User: The target is a NIPSNAP domain-containing protein from a Chloroflexota bacterium: MIAVMVTQVRIYTVNGGMLDSWIKHFNEKIVPTSAKYGVRVVGAWVNRPQNEFIWVRTFENEDTLKKYEESPERAAYLPVNRQHLAKTEVRNVEEALLALA

The starting nanobody, numbered sequentially along its chain, is: QVQLQESGGGLVQAGGSLRLSCAASGRTYLLLLMGWFRQAPGKEREFVAAINRDEGSTYDADSVKGRFAISRDNAKNTVYLQMNSLKPEDTAVYYCAARESYVEDDVTSGYDYWGQGTQVTVSS

Folding the sequences together gives this model.
């Protein structure tokens, strides 16, 4: 059995006027929950003219992904995500920058 | 790779119900959207329903809204299509499909994996 890291690029269009509220929610709820379940937040960025929030997360393996997906903390904040987000896009990606350290 | 295997098709009288199953195997943790399509003889394949992985949000074609319900059992990597109030025009081969990407305003195209199909026949 080969453990496979899962990396996702997530691109959100945030509802008008809600970008700052979304950023606050992301940092207060999503980031700490991610850390609790061993999900690494690689980075998060905004494109304010387009009301976009872009972030990348990595799951060490399938088990980490499953535990996070089943977490009560995630279940609790999903309705808040729906209130803020007009559209979501997600892609699985692979590392293309070779490690130099 | 991902493989999809449908089951649950058959012959049913109009007004009846069937439940289709689609079991996914392989690298199923990459699947972000799973759905059902159907194709009647002489017609183009059409979208029926889809369910996303993240929130379990569902999407239904207008022709089946209120009659069909898609659901998912993540523990079994299985997606279901509950078909109620079946009509003769629902007769088709039903295909399970899956995608490694999710775009909320486009759930009808770009599917990477397909099952071989299961026949549903609704008699009048």
């Amino acid at each position: 059995m080969i453990a496979v890291m899962v990396t996702q690029v997530r691109i959100y269009t945030v509802n008008g006027g809600m970008l700052d509220s979304w950023i606050k929610h992301f940092n207060e709820k999503i980031v700490p929950t991610s850390a609790k379940y061993g999900v690494r937040v690689v980075g998060a960025w905004v494109n304010r003219p387009q009301n976009e929030f872009i972030w990348v997360r990595t799951f060490e393996n399938e088990d980490t992904l499953k535990k996070y997906e089943e977490s009560p903390e995630r279940a609790a904040y999903l309705p808040v995500n729906r209130q803020h987000l007009a559209k979501t896009e997600v892609r699985n990606v692979e590392e293309a920058l070779l490690a130099l350290a | 790779q991902v493989q999809l295997q449908e089951s649950g098709g058959g012959l049913v009288q109009a007004g009846g119900s069937l439940r289709l199953s689609c079991a996914a195997s392989g690298r199923t943790y990459l699947l972000l959207l799973m759905g059902w399509f159907r194709q009647a003889p002489g017609k183009e394949r059409e979208f029926v329903a889809a369910i996303n992985r993240d929130e379990g949000s569902t999407y239904d074609a207008d022709s089946v809204k209120g009659r069909f319900a898609i659901s998912r059992d993540n523990a079994k990597n299985t997606v279901y299509l509950q078909m109620n109030s079946l009509k003769p025009e629902d007769t088709a081969v039903y295909y399970c499909a899956a995608r490694e990407s999710y775009v909320e305003d486009d759930v009808t195209s770009g599917y990477d994996y397909w099952g071989q199909g299961t026949q549903v026949t609704v008699s009048s």

Model: All structures here are computed rather than measured, so every effect on binding is a prediction.

User: Is binding to the target enhanced by the nanobody mutation Val103→Pro?

Model: No, it is predicted to be diminished. Val103 in CDR3 rests against target Glu89, whereas proline only grazes that residue and Thr88. Binder Asp105 also stops packing against target Lys87. The starting design remains the incumbent.

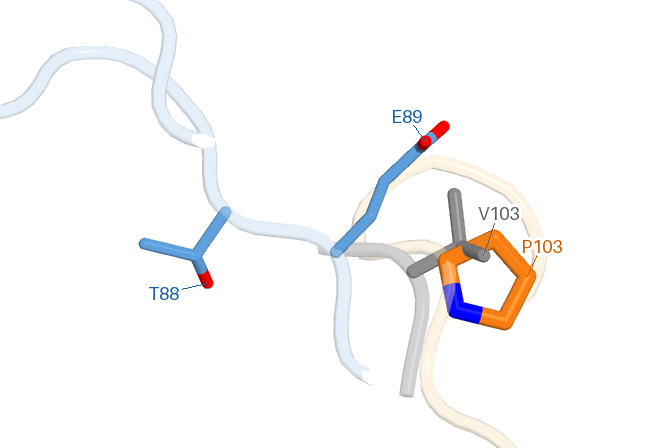
Val103→Pro near target Thr88 and Glu89, with the old side chain gray, the new one orange and target residues blue. These views use one predicted model apiece and draw its polar contacts as dashes; some don't hold up in repeat predictions, and the text doesn't count them.

User: Does the Tyr29→Phe mutant still hold onto the target as well as before?

Model: No, it is predicted to hold on far less well. Without its hydroxyl, this CDR1 ring still meets target Val6 and Glu62 but trades Val4 for Phe59. Binder Leu30 loses its packing against target Asn92, suggesting that the loop settles differently.

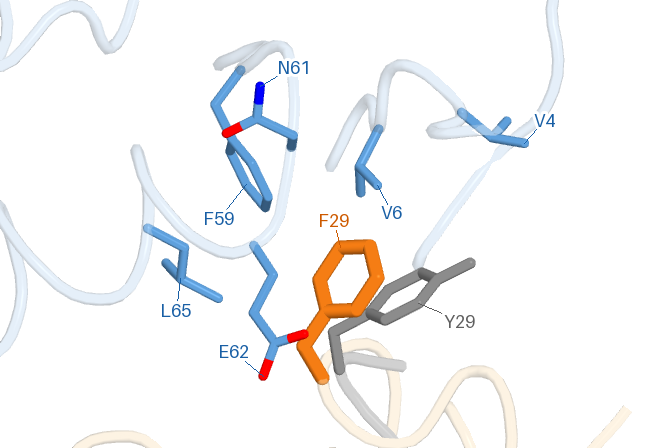
Tyr29→Phe beside target Val4, Val6, Phe59 and Glu62.

User: So if I introduce Asp54→Thr + Ser101→Leu, does binding go down?

Model: Yes, predicted binding drops. In CDR2, threonine lies against target Glu69 but gives up aspartate's salt bridge to target Arg10, which pairs with binder Glu55 instead. In CDR3, leucine makes fuller contact with target Arg91 than serine does. The cost could come from either mutation.

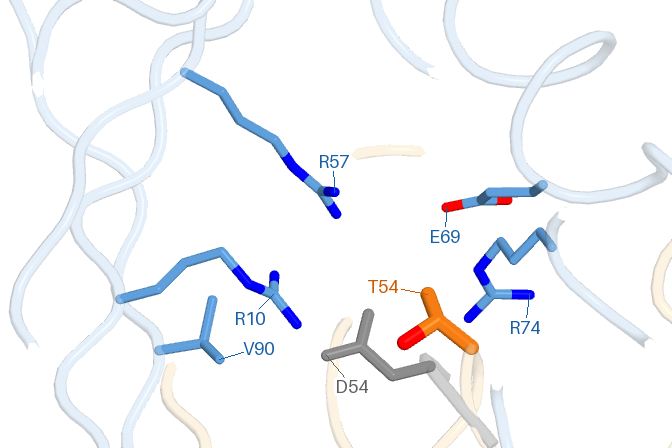
Asp54→Thr among target Arg10, Glu69 and Arg74.

User: What is the expected binding outcome of Ser101→Phe?

Model: Probably improved binding, and this mutant becomes the incumbent. The contacts do not explain the gain: like serine, phenylalanine only brushes target Val90 and Arg91, and binder Tyr29 loses its contact with target Val4.

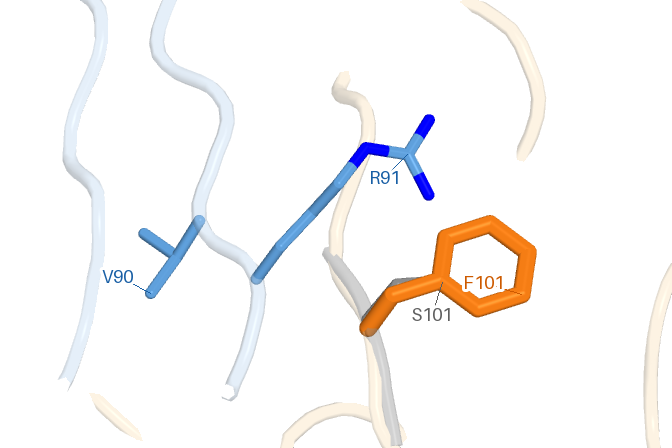
Ser101→Phe next to target Val90 and Arg91.

User: Is binding enhanced by Arg53→Ser + Phe101→Leu on that background?

Model: No, it is predicted to be greatly diminished. Arg53 in CDR2 forms a salt bridge with target Glu69, while serine finds no lasting partner. Leucine sits against target Arg91, and binder Asp54 gains a bridge to target Arg74. The lost charge pair is a plausible cause, though the mutations are not separated.

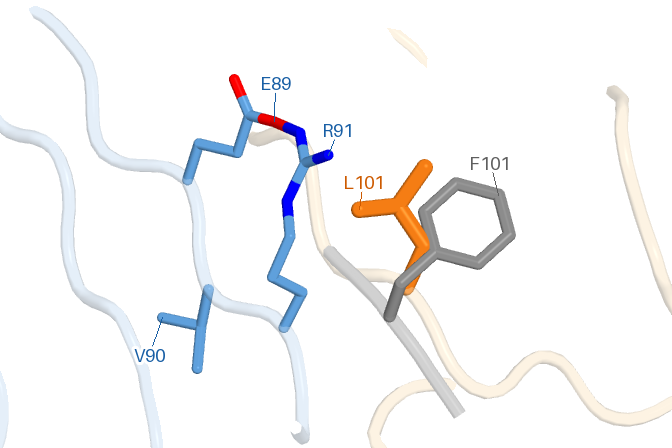
Phe101→Leu near target Glu89, Val90 and Arg91.

User: Does Leu32→Tyr hold onto the target as well as the incumbent?

Model: No, its modelled hold is much weaker. Leu32 in CDR1 makes a hydrophobic contact with target Val90. Tyrosine keeps it and adds packing and hydrogen bonds with target Gln8 and Asn92, so the contacts alone do not account for the loss. Perhaps the larger, more polar side chain is costly to accommodate.

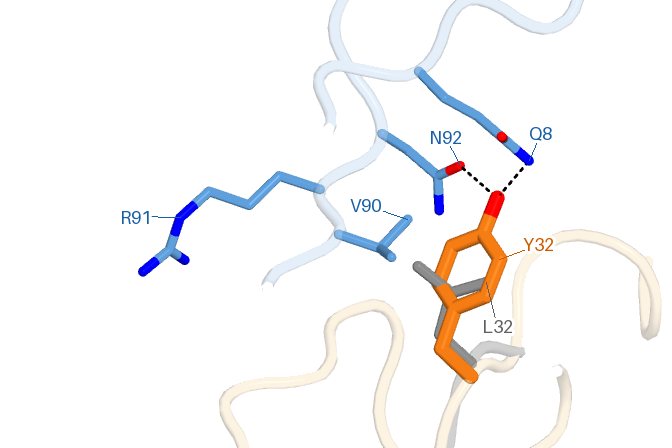
Leu32→Tyr with target Gln8, Val90 and Asn92.

User: If I introduce Leu32→Lys + Glu100→Ser, does binding go down?

Model: Yes, it is predicted to drop sharply. In the incumbent, Leu32 touches target Val90, and Glu100 in CDR3 makes a backbone hydrogen bond to target Asn92. The mutant cannot be placed reliably on the target, so its contacts are unknown. A charge beside a hydrophobic valine may be unfavorable, but serine could also contribute.

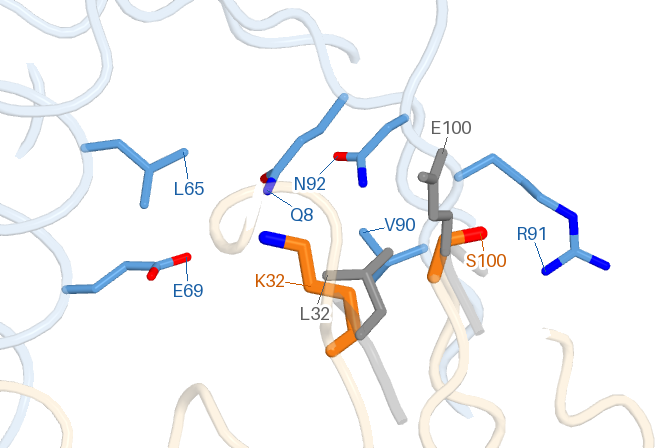
Leu32→Lys + Glu100→Ser with target Gln8, Val90, Arg91 and Asn92.

User: What is the expected outcome of Tyr29→Ala + Glu104→Thr?

Model: Probably greatly improved binding, and both mutations join Phe101 in the incumbent. Alanine keeps contact with target Glu62 but leaves target Val6, which binder Leu30 now reaches. In CDR3, threonine preserves the packing against target Lys87 and the hydrogen bonds to the backbone of target Thr88, and adds another to that residue. Either change could be helping.

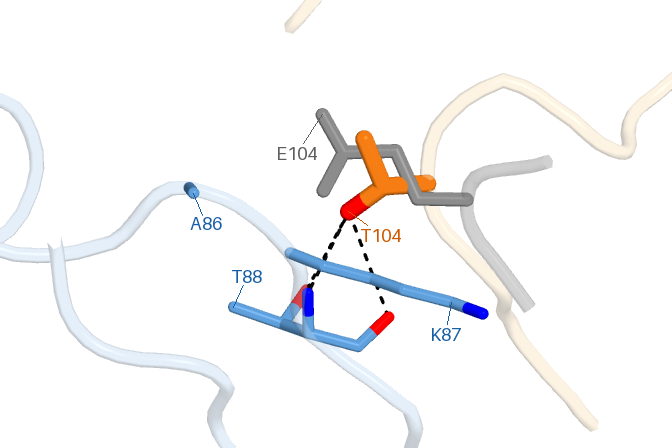
Glu104→Thr alongside target Ala86, Lys87 and Thr88.

User: Is binding enhanced by adding Leu30→Arg + Tyr102→Lys?

Model: No, computed binding is greatly diminished. Both positions keep their backbone hydrogen bonds, to target Asn92 and Val90 respectively, but arginine loses leucine's contact with target Val6. Binder Phe101, which now leans on target Arg91 in the incumbent, loses that packing too. A hydrogen bond from lysine to target Thr88 and a salt bridge from binder Asp105 to target Lys87 apparently cannot compensate.

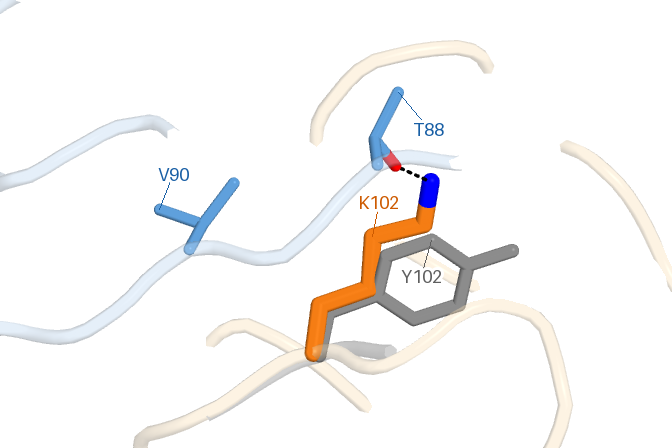
Tyr102→Lys near target Thr88 and Val90.

User: Does the Thr104→Glu mutant still hold on as well as before?

Model: No, it is expected to hold on less well. Glutamate loses the extra hydrogen bond to target Thr88, although binder Tyr102 gains contact there and binder Asp105 pairs with target Lys87. This reversion isolates Thr104 as a contributor. Since the loss is smaller than the earlier joint gain, Ala29 probably helps too.

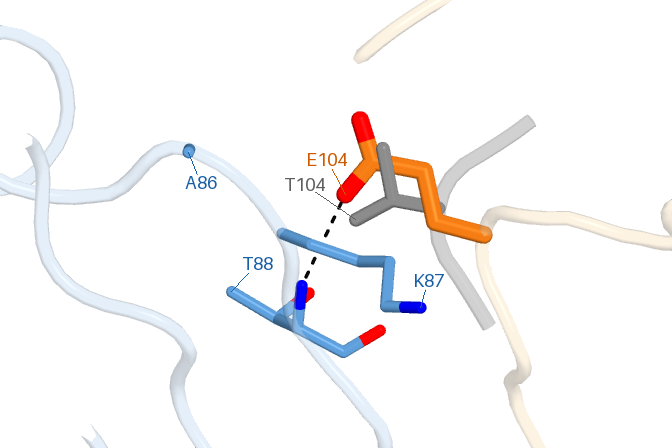
Thr104→Glu alongside target Ala86, Lys87 and Thr88.

User: So if I introduce Val103→Pro into the present incumbent, does binding go down?

Model: Yes, predicted binding drops steeply. Proline again only skims target Thr88 and Glu89, while binder Leu30, Phe101 and Thr104 lose their packing against target Val6, Arg91 and Lys87, respectively. The residues flanking position 103 pair backbone to backbone with a target strand, and proline's constrained ring probably suits that arrangement poorly.

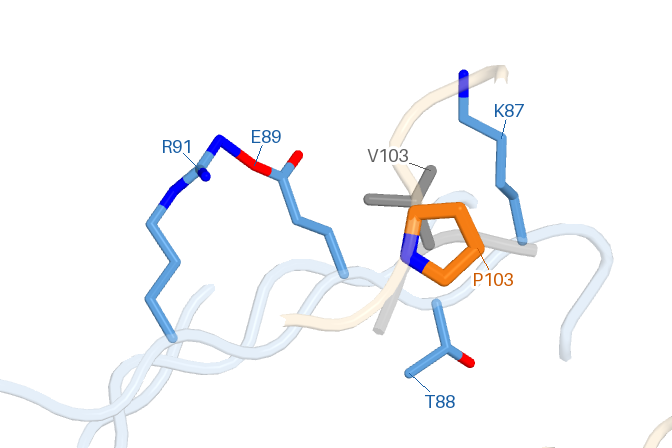
Val103→Pro with target Lys87, Thr88, Glu89 and Arg91.

User: What is the expected binding outcome of Arg27→Phe + Val103→Gln?

Model: Probably severely diminished binding. In the incumbent, Arg27 in CDR1 lies against target Val4, and Val103 against target Glu89. The mutant has no trustworthy bound arrangement, so its contacts cannot show which mutation is responsible.

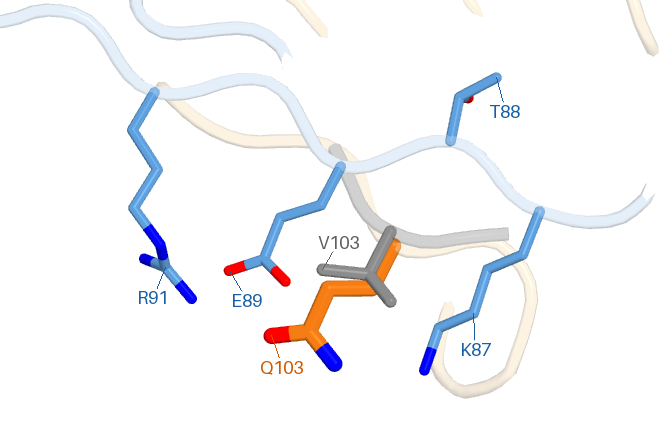
Val103→Gln, with the mutant overlaid on the earlier design's pose, near target Lys87, Thr88, Glu89 and Arg91.

User: Is binding enhanced by Val103→Thr + Thr104→Ser?

Model: No, it is predicted to be diminished. Threonine at 103 still meets target Glu89, but serine at 104 loses the packing against target Lys87 and one hydrogen bond to target Thr88. Binder Asp105 engages that lysine instead, and binder Phe101 loses its packing with target Arg91. Thr104's methyl group may help seat its hydroxyl, although added polarity at 103 could also matter.

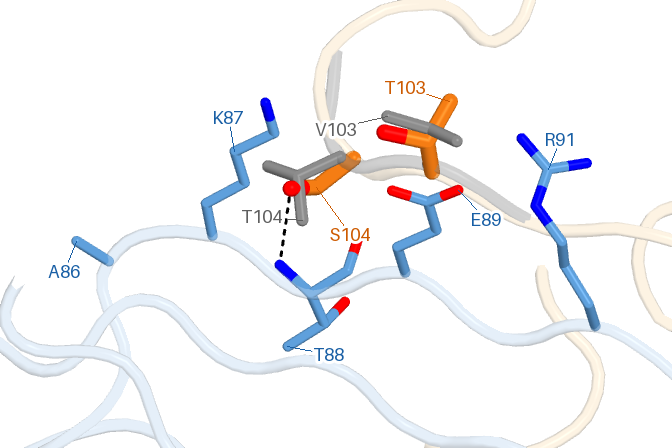
Val103→Thr + Thr104→Ser beside target Lys87, Thr88 and Glu89.

User: Does Ala29→Leu + Tyr102→Phe hold onto the target as well as before?

Model: No, its predicted hold is weaker. Leucine reaches target Val6, Phe59 and Asn61 in addition to Glu62, and phenylalanine preserves the backbone pairing with target Val90. The broader contact brings no net benefit, and it is unclear whether the bulk at 29 or the missing hydroxyl at 102 is responsible.

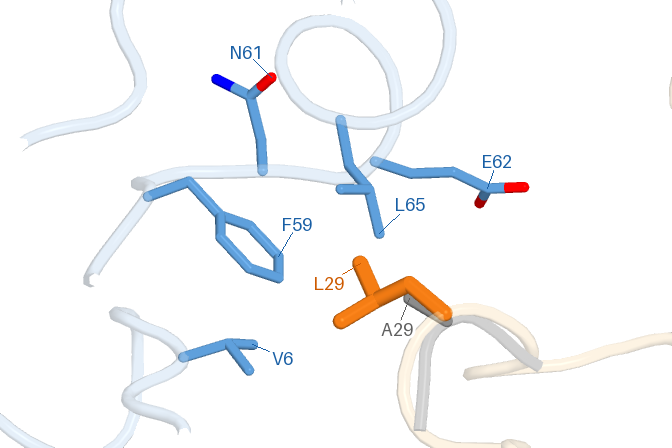
Ala29→Leu among target Val6, Phe59, Asn61 and Glu62.

User: If I introduce Asp54→Tyr, does binding go down?

Model: Yes, computed binding drops. Tyrosine settles against target Leu65 and Glu69 but forfeits the salt bridge to target Arg10. Binder Arg53 also loses its bridge to target Glu69 and sits near the like charge of target Lys66. New bridges from binder Arg27 and Glu55 to target Glu62 and Arg82, respectively, seem insufficient to offset this.

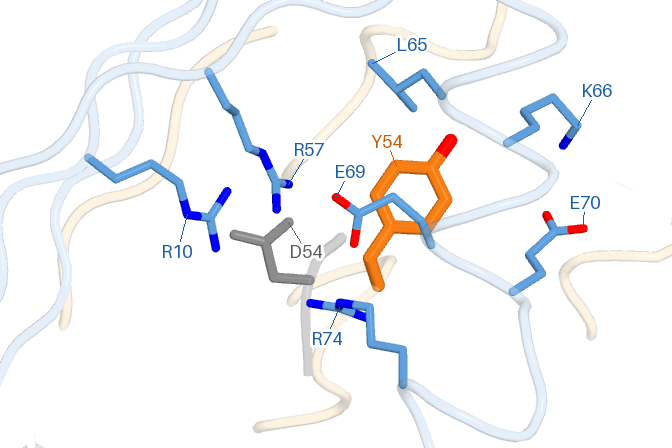
Asp54→Tyr with target Arg10, Leu65, Lys66 and Glu69.

User: What is the expected outcome of Asp54→Asn?

Model: Probably diminished binding. Asparagine has nearly aspartate's shape and keeps the backbone hydrogen bond to target Arg74. Being neutral, it removes both the salt bridge to target Arg10 and the repulsion from target Glu69. This suggests that the attraction is worth more than the repulsion costs.

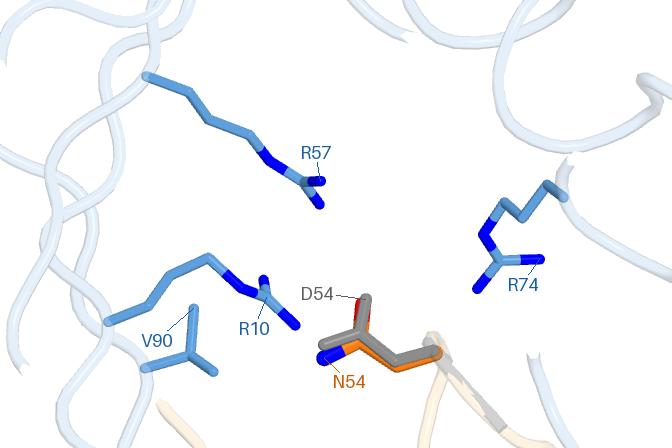
Asp54→Asn near target Arg10, Arg57 and Arg74.

User: Is binding enhanced by Asp54→Gly + Phe101→Ile?

Model: No, it is predicted to be much diminished. Glycine retains the backbone bond to target Arg74 but cannot pair with target Arg10. Isoleucine still contacts target Arg91, and binder Tyr102 gains contact with target Thr88. The missing charge fits the other results at 54, while extra flexibility or the lost ring at 101 may deepen the loss.

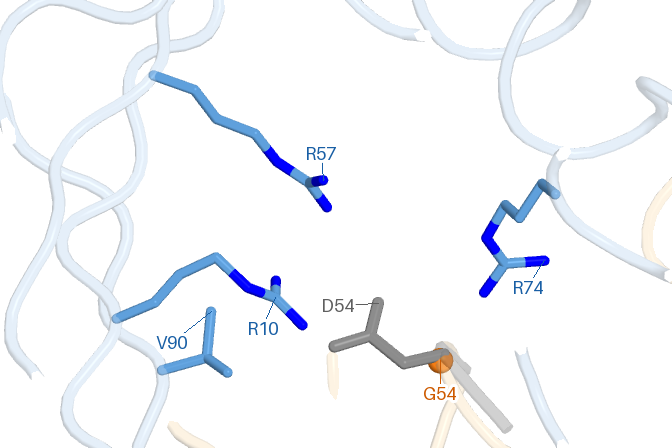
Asp54→Gly near target Arg10, Arg57 and Arg74.

User: Does Leu30→His + Phe101→Tyr still hold on as well as before?

Model: Yes, about as well in the prediction, so the incumbent stays. Histidine gives up target Val6 but keeps the packing and backbone hydrogen bond with target Asn92. Tyrosine rests on target Arg91 as phenylalanine does. Both appear tolerated, unless their effects cancel.

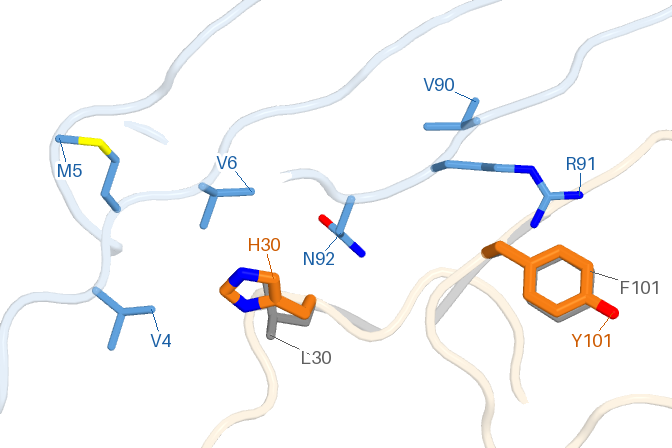
Leu30→His + Phe101→Tyr with target Val6, Arg91 and Asn92.

User: So if I introduce Val103→Tyr, does binding go down?

Model: Yes, it is expected to drop. Tyrosine still meets target Glu89, but binder Phe101 loses its packing with target Arg91, while binder Tyr102 and Asp105 gain contacts with target Thr88 and Lys87, respectively. The larger ring may shift how CDR3 lies along the strand.

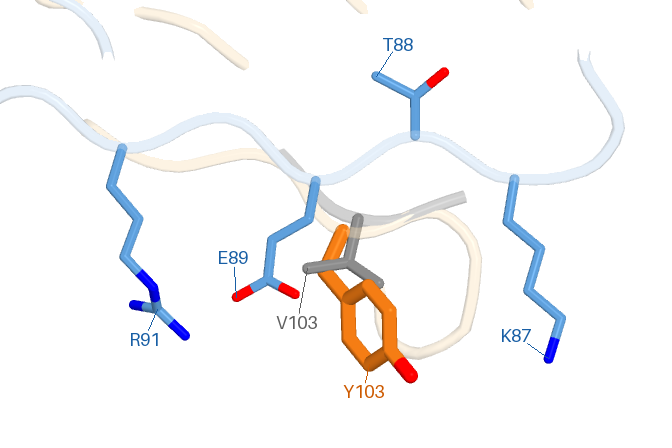
Val103→Tyr beside target Lys87, Thr88, Glu89 and Arg91.

User: Which design is best overall?

Model: The incumbent carrying Tyr29→Ala + Ser101→Phe + Glu104→Thr is predicted to bind far better than the start, with a confidently modelled interface. Its sequence is: QVQLQESGGGLVQAGGSLRLSCAASGRTALLLLMGWFRQAPGKEREFVAAINRDEGSTYDADSVKGRFAISRDNAKNTVYLQMNSLKPEDTAVYYCAAREFYVTDDVTSGYDYWGQGTQVTVSS

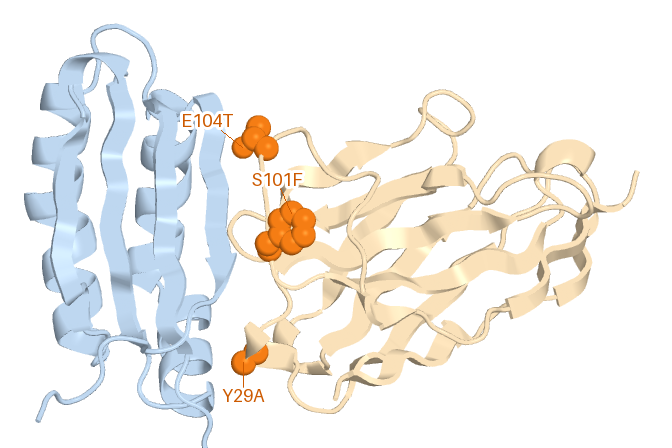
The whole final complex, with the target pale blue, the binder pale orange and side chains that differ from the start as orange spheres.

User: What does this target want from a binder?

Model: The predictions favor a CDR3 that pairs its backbone with target Thr88 and Val90. Along that loop they prefer an aromatic residue at 101 near target Arg91, compact valine at 103, and threonine at 104 for both packing and hydrogen bonding. In CDR2 they favor complementary charges, with Arg53 facing target Glu69 and Asp54 facing target Arg10. In CDR1 they favor leucine at 32 against target Val90, a residue at 30 such as leucine that meets target Asn92, and probably small alanine at 29.

They argue against proline or tyrosine at 103, tyrosine at 32 and loss of the negative charge at 54. Positive charges at 30, 32 and 102 also look risky, though that evidence comes only from paired mutations.